Student: The target is bacterial glucosamine-6-phosphate deaminase: MRIYQAENYKAMSRRAANIISAQVIYKPNCVLGLATGGTPVGLYQQLVEWYKKGDLSFAETRSVNLDEYLGLSPHHEQSYRYFMQDNLFDHIDIHPENTHVLNGLAKDPNAECAAYNKLIAELGGIDLQLLGMGHNGHIAFNEPGNDFGLETHVVDLTESTIEANKRFFESRDEVPRHALSMGIKNIMNARRILMVVSGEEKADIVCKAFTGPVTKEVPASVLQLHPDVTLVGDKAALHKLVEAGVTVCG

The starting minibinder is: GDDVDEDDREDLRELREELSELVEGGANWKELRELLEEFEKDKDPRVQELALEILVEVLLANEGVFRSRN

Computed backbone of the complex, before any changes:
Amino acid sequence: MRIYQAENYKAMSRRAANIISAQVIYKPNCVLGLATGGTPVGLYQQLVEWYKKGDLSFAETRSVNLDEYLGLSPHHEQSYRYFMQDNLFDHIDIHPENTHVLNGLAKDPNAECAAYNKLIAELGGIDLQLLGMGHNGHIAFNEPGNDFGLETHVVDLTESTIEANKRFFESRDEVPRHALSMGIKNIMNARRILMVVSGEEKADIVCKAFTGPVTKEVPASVLQLHPDVTLVGDKAALHKLVEAGVTVCG
Amino acid sequence: GDDVDEDDREDLRELREELSELVEGGANWKELRELLEEFEKDKDPRVQELALEILVEVLLANEGVFRSRN
Repeated sequence: MRIYQAENYKAMSRRAANIISAQVIYKPNCVLGLATGGTPVGLYQQLVEWYKKGDLSFAETRSVNLDEYLGLSPHHEQSYRYFMQDNLFDHIDIHPENTHVLNGLAKDPNAECAAYNKLIAELGGIDLQLLGMGHNGHIAFNEPGNDFGLETHVVDLTESTIEANKRFFESRDEVPRHALSMGIKNIMNARRILMVVSGEEKADIVCKAFTGPVTKEVPASVLQLHPDVTLVGDKAALHKLVEAGVTVCG
Repeated sequence: GDDVDEDDREDLRELREELSELVEGGANWKELRELLEEFEKDKDPRVQELALEILVEVLLANEGVFRSRN
């Protein structure tokens, strides 16, 4: 595992964006696994900036996202498809037909999940998988206790996730209760993994995930078994991990 | 793994030097890709991995010289 500690969120975002830029320059038609959430916003902004300056092109690049809420239209402002359009895809030269997000309106969710696994295989696998980490060590919607052998599957959202999301909907009844998510097996099959973490609230779980035992109770701990993981974080997220004696690349 | 042979080690050393010069000079992504193409297509997966690692290291070490710097 390579670990890059940045001074702050902006510096963390720039370093993560450089690693993604290296992948796209190295293999212009690569397959990127992409993530939503607050943490990657800064790195997407940096990639958009470099594209607009002519420093980077995504014209041959293909993408797959980790997850999507079941029951949301791709045009719904809380969908992950909308997030990706708003934060990245609409602002760069990636072709829309090369961007892939699970369909939240699928009539047969299990068939959608199976088709997503087939799609990833037909693309030739994921070259670089971008990940964030939840406060409990989850990655995508793979919550504590999830089977590490799962591929893309239907997830019952936890009550804590539903509670955390209710501020984005008019009522609790409108909050999605299910999602479609890549499994740990899909994530572990990526050729390279880039994990991004930011903020003091991540310090404990980041340290636990990478210095503690590999356990289903901390899903991100499985990444200790992956042959090519890069962790990029700010000092606030990484200080406990660094104090535990792990080597930092810079 | 088997060690990368001496010719490949020399080529990778030259790659690092050339990438560093291009990045310092403000080269665009197409110029960087032209150097990398033969390594990305190399039959030896270790050469492929090392070339990408070199590019990552060069980009991260030269953050002040990539075109979009503020």

Every structure and binding effect here is a computed prediction, not a measurement.

What would you expect Glu40Tyr with Arg67Lys to do to binding?

Tutor: Probably weaken it greatly. Position 40, in the binder's second helix, still meets target Tyr26, but binder Leu36 and Gln48 lose that residue. Loop position 67 only grazes the target before and after. Either mutation could be responsible.

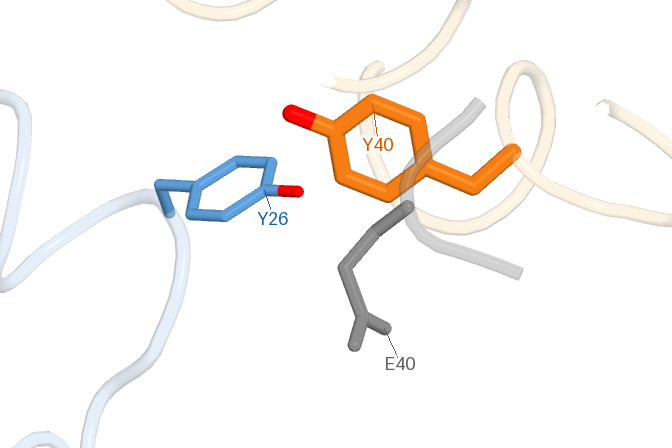
Glu40Tyr near target Tyr26, with the old side chain gray, the new one orange and the target blue. Throughout, dashed lines are the polar contacts of just the one model drawn; the description keeps to bonds found in a majority of the models.

Student: If we make Phe39Leu, do we lose affinity?

Tutor: Yes, predicted affinity falls sharply. The phenylalanine only brushes target Tyr26, and leucine makes no lasting contact. Binder Arg33 also leaves target Ile25, so the larger ring may help position the second helix.

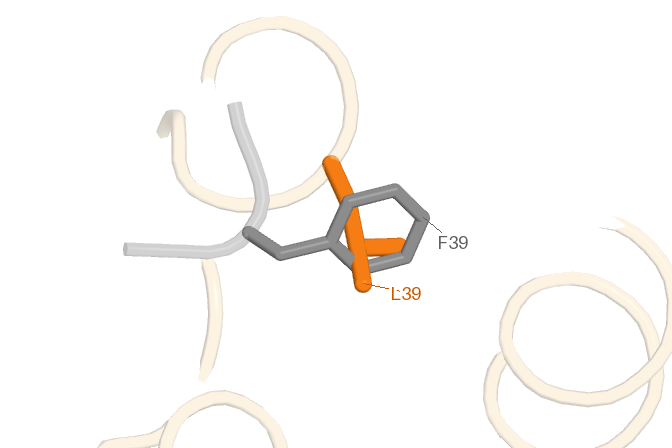
Phe39Leu, with no target residue near enough to draw.

Student: Which way do Leu52Arg and Val56Ala shift affinity?

Tutor: Steeply downward, in the prediction. In the third helix, Leu52 rests against target Ala22, Gln23, Tyr26 and Arg192, with Val56 making light contact nearby. The mutant cannot be placed reliably. A positive charge near that arginine may be unwelcome, but the mutations are not separated.

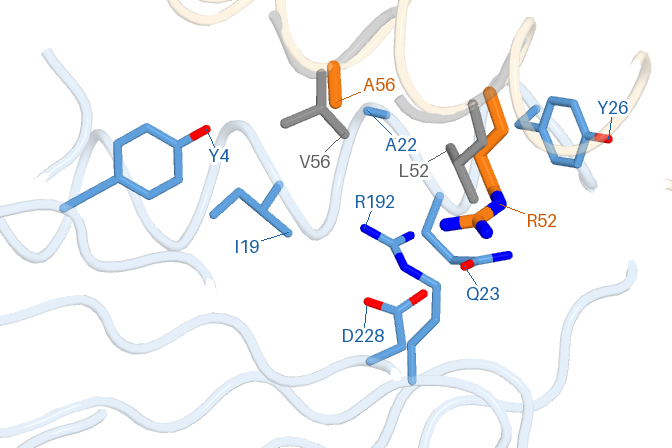
Leu52Arg and Val56Ala near target Ala22, Gln23, Tyr26 and Arg192.

Student: Does Arg69Lys enhance binding?

Tutor: No, modelled binding is about the same. Neither side chain at this loop position holds on to the target, so we keep the parent sequence.

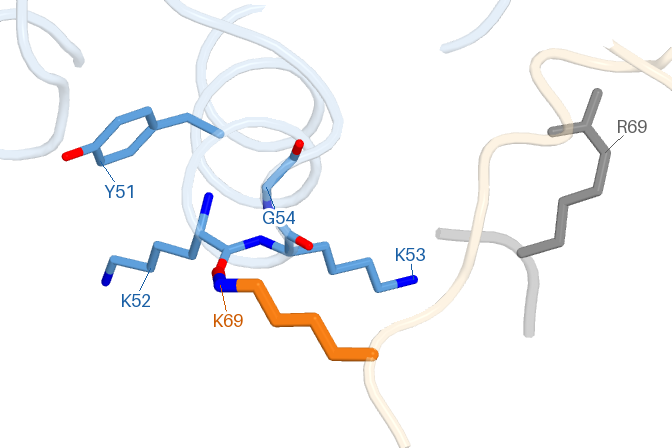
Arg69Lys near target Lys52, Lys53 and Gly54.

Student: Does Arg67Tyr strengthen or weaken the complex?

Tutor: It is predicted to strengthen it. Arginine just skims target Lys53 and Asp55, whereas tyrosine hydrogen-bonds to target Asn18 and Ser21 and lies against Trp50. A ring tipped with a hydroxyl seems to suit this partly aromatic, partly polar site. Binder Glu63 also gains a salt bridge to target Arg14. Tyr67 joins the parent sequence.

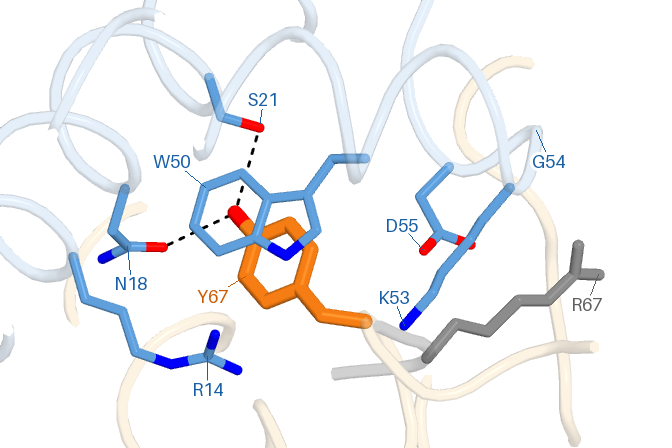
Arg67Tyr with target Asn18, Ser21 and Trp50.

Student: What should Trp29Gly do to binding strength?

Tutor: Probably weaken it. From the second helix, tryptophan covers target Ile25, Asp55, Leu56 and Ser57. Glycine offers only a backbone hydrogen bond to that aspartate, apparently too little to replace the ring.

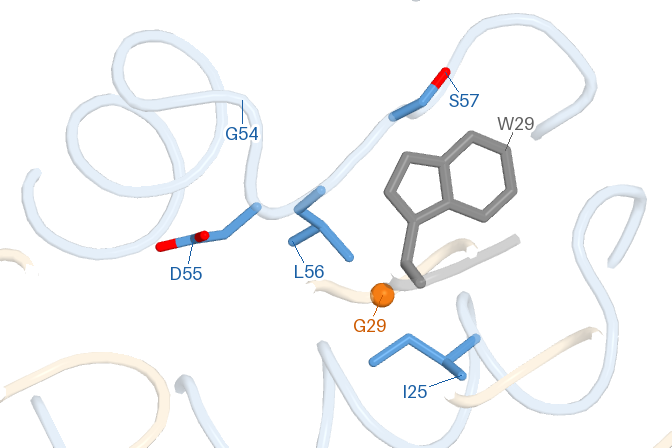
Trp29Gly with target Ile25, Asp55, Leu56 and Ser57.

Student: Do we lose affinity with Trp29Tyr?

Tutor: Yes, computed affinity falls. Tyrosine reaches the same target residues, but binder Leu55 leaves target Tyr26, and the salt bridge to target Arg14 goes. Perhaps tryptophan's broader ring seats the binder better.

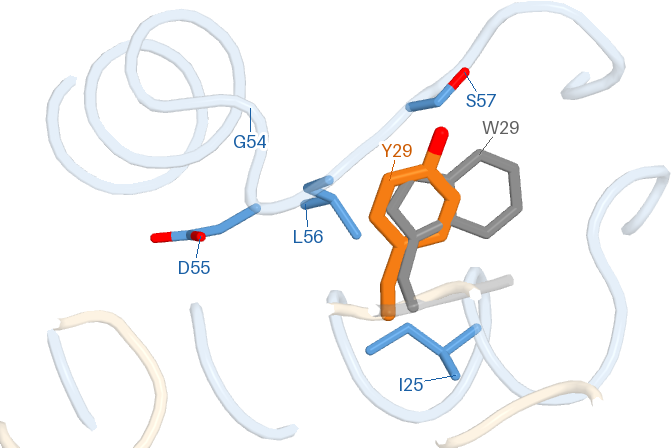
Trp29Tyr with target Ile25, Asp55, Leu56 and Ser57.

Student: Predict how Glu40Tyr alone shifts affinity.

Tutor: Downward, probably by a lot. Glutamate lies against target Tyr26 and Lys27, while tyrosine keeps only Tyr26. Binder Arg33 also loses its hydrogen bond to that residue's backbone. A flexible acid plausibly fits beside the lysine better than a bulky ring.

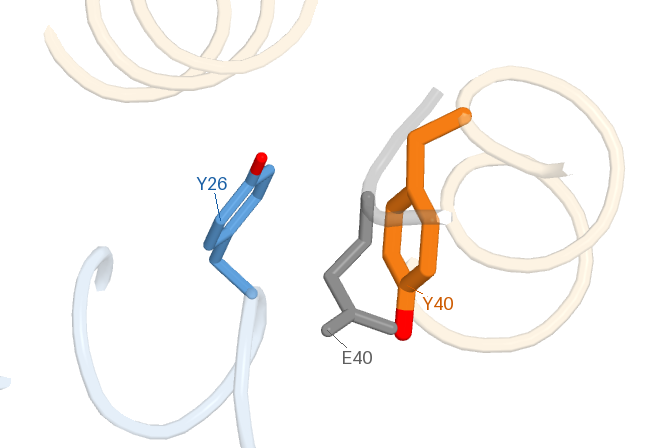
Glu40Tyr beside target Tyr26.

Student: Does Phe66Gln with Tyr67Asp enhance binding?

Tutor: No, predicted binding is much reduced. Position 66, ending the third helix, gives up target Ile25 for glancing contacts. Asp67 forms a salt bridge with target Arg14, but loses the tyrosine's interactions and sits near target Glu49 and Asp55. Repulsion and lost packing may both contribute.

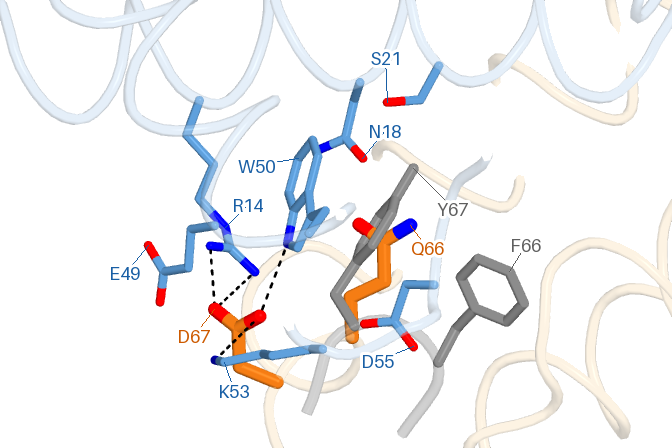
Phe66Gln and Tyr67Asp near target Arg14, Glu49, Trp50 and Asp55.

Student: Does Tyr67Val strengthen or weaken the complex?

Tutor: It weakens the modelled complex. Valine only brushes target Asp55, without the hydrogen bonds to Asn18 and Ser21 or the contact with Trp50. A small hydrophobic group seems insufficient.

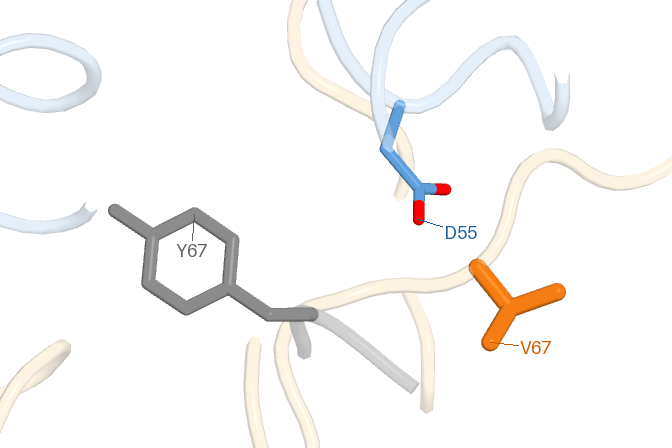
Tyr67Val near target Asp55.

Student: What do you expect from Gln48Arg?

Tutor: Probably weaker binding. This third-helix residue hydrogen-bonds to target Tyr26 through its backbone either way. Binder Glu40 trades its contact with target Lys27 for a hydrogen bond to Tyr26, which does not clearly explain the loss.

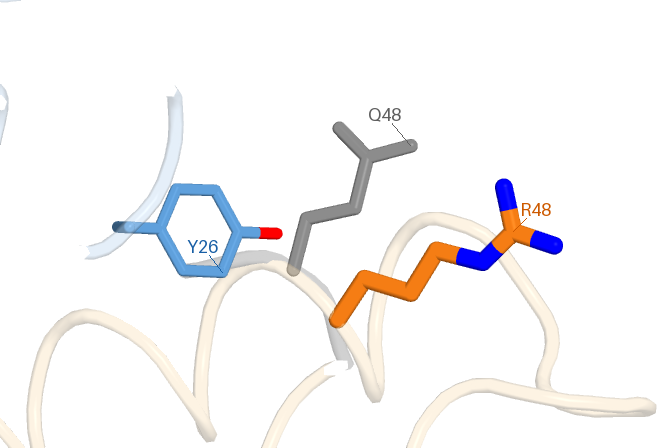
Gln48Arg beside target Tyr26.

Student: If we make Arg33Lys and Arg69Lys, do we lose affinity?

Tutor: Yes, the predicted loss is large. Lys33, in the second helix, still touches target Pro28 but drops the hydrogen bond to Tyr26's backbone. Arg69Lys was neutral earlier, which points toward position 33. However, in this parent sequence Arg69 has a salt bridge to target Asp55, which also disappears.

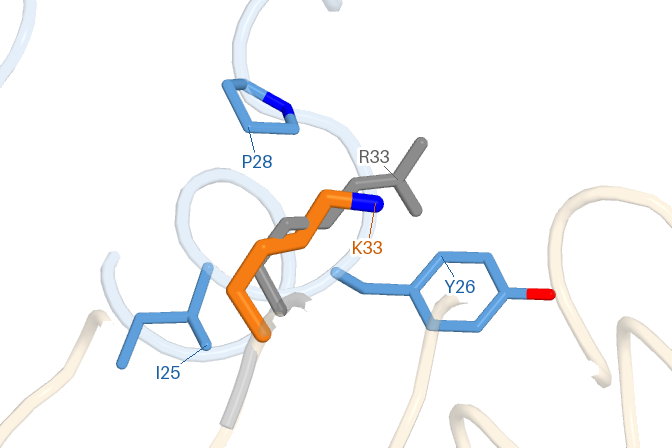
Arg33Lys with target Ile25, Tyr26 and Pro28.

Student: In which direction do Val56Thr and Gly64Glu move affinity?

Tutor: Upward; affinity likely rises. Threonine settles against target Ala22, which valine only grazed, and binder Ser68 gains a hydrogen bond to target Asp55. Position 64 has no stable target contact either way, though replacing glycine may steady the third helix. The credit cannot be divided, and both join the parent sequence.

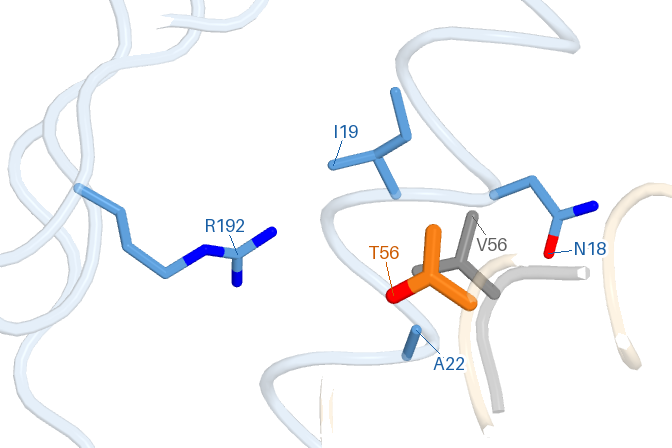
Val56Thr near target Asn18, Ile19, Ala22 and Arg192.

Student: Does Pro45Gln with Gln48Lys enhance binding?

Tutor: No, it is expected to reduce it. Position 45 stays clear of the target, and Lys48 keeps the backbone hydrogen bond. As with Gln48Arg, binder Glu40 leaves target Lys27, so a positive charge at 48 may divert it, although losing proline could also matter.

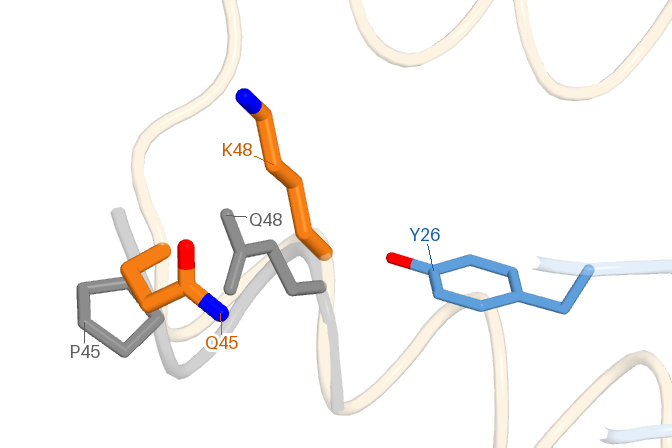
Pro45Gln and Gln48Lys, with target Tyr26.

Student: Does Tyr67Gly strengthen or weaken the complex?

Tutor: It weakens it greatly, by prediction. A backbone hydrogen bond to target Lys53 replaces tyrosine's contacts with Asn18, Ser21, Trp50 and Asp55, and the salt bridge to target Arg14 breaks. The ring appears to anchor this end of the binder.

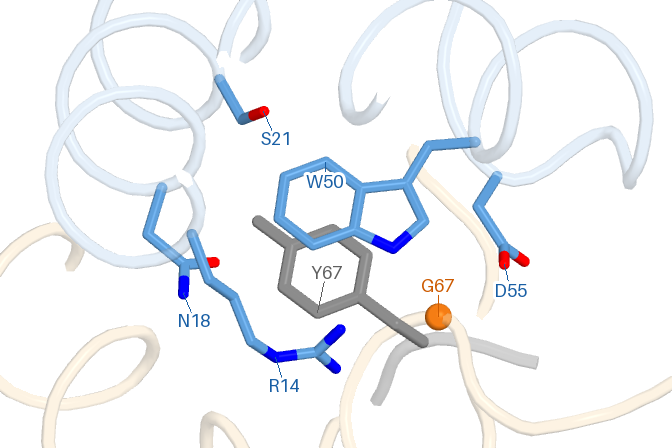
Tyr67Gly near target Asn18, Ser21, Trp50 and Asp55.

Student: Which candidate is best overall?

Tutor: The one carrying Val56Thr, Gly64Glu and Arg67Tyr, predicted to bind far better than the start, with a confidently modelled interface: GDDVDEDDREDLRELREELSELVEGGANWKELRELLEEFEKDKDPRVQELALEILTEVLLANEEVFYSRN

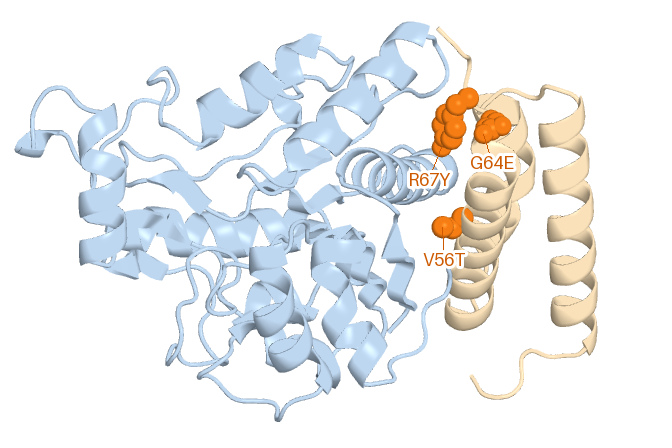
The final complex, with the target pale blue, the binder pale orange and the changed side chains as orange spheres.

Student: What does this target want from a binder?

Tutor: The predictions favor two aromatic anchors: Trp29 over target Ile25 and Leu56, and Tyr67 against target Trp50, hydrogen-bonding to Asn18 and Ser21. Between them, binder leucines 36, 52, 55, 59 and 60 cover the target helix from Arg15 to Tyr26, with Thr56 against target Ala22, accompanied by Glu64.

They also favor keeping the binder's Arg33, Phe39, Glu40 and Gln48 around target Tyr26, and its acidic Glu53 and Glu63 opposite target Arg2 and Arg14. They disfavor smaller residues at 29, 39 or 67, tyrosine at 40, and positive charge at 48 or, less certainly, 52.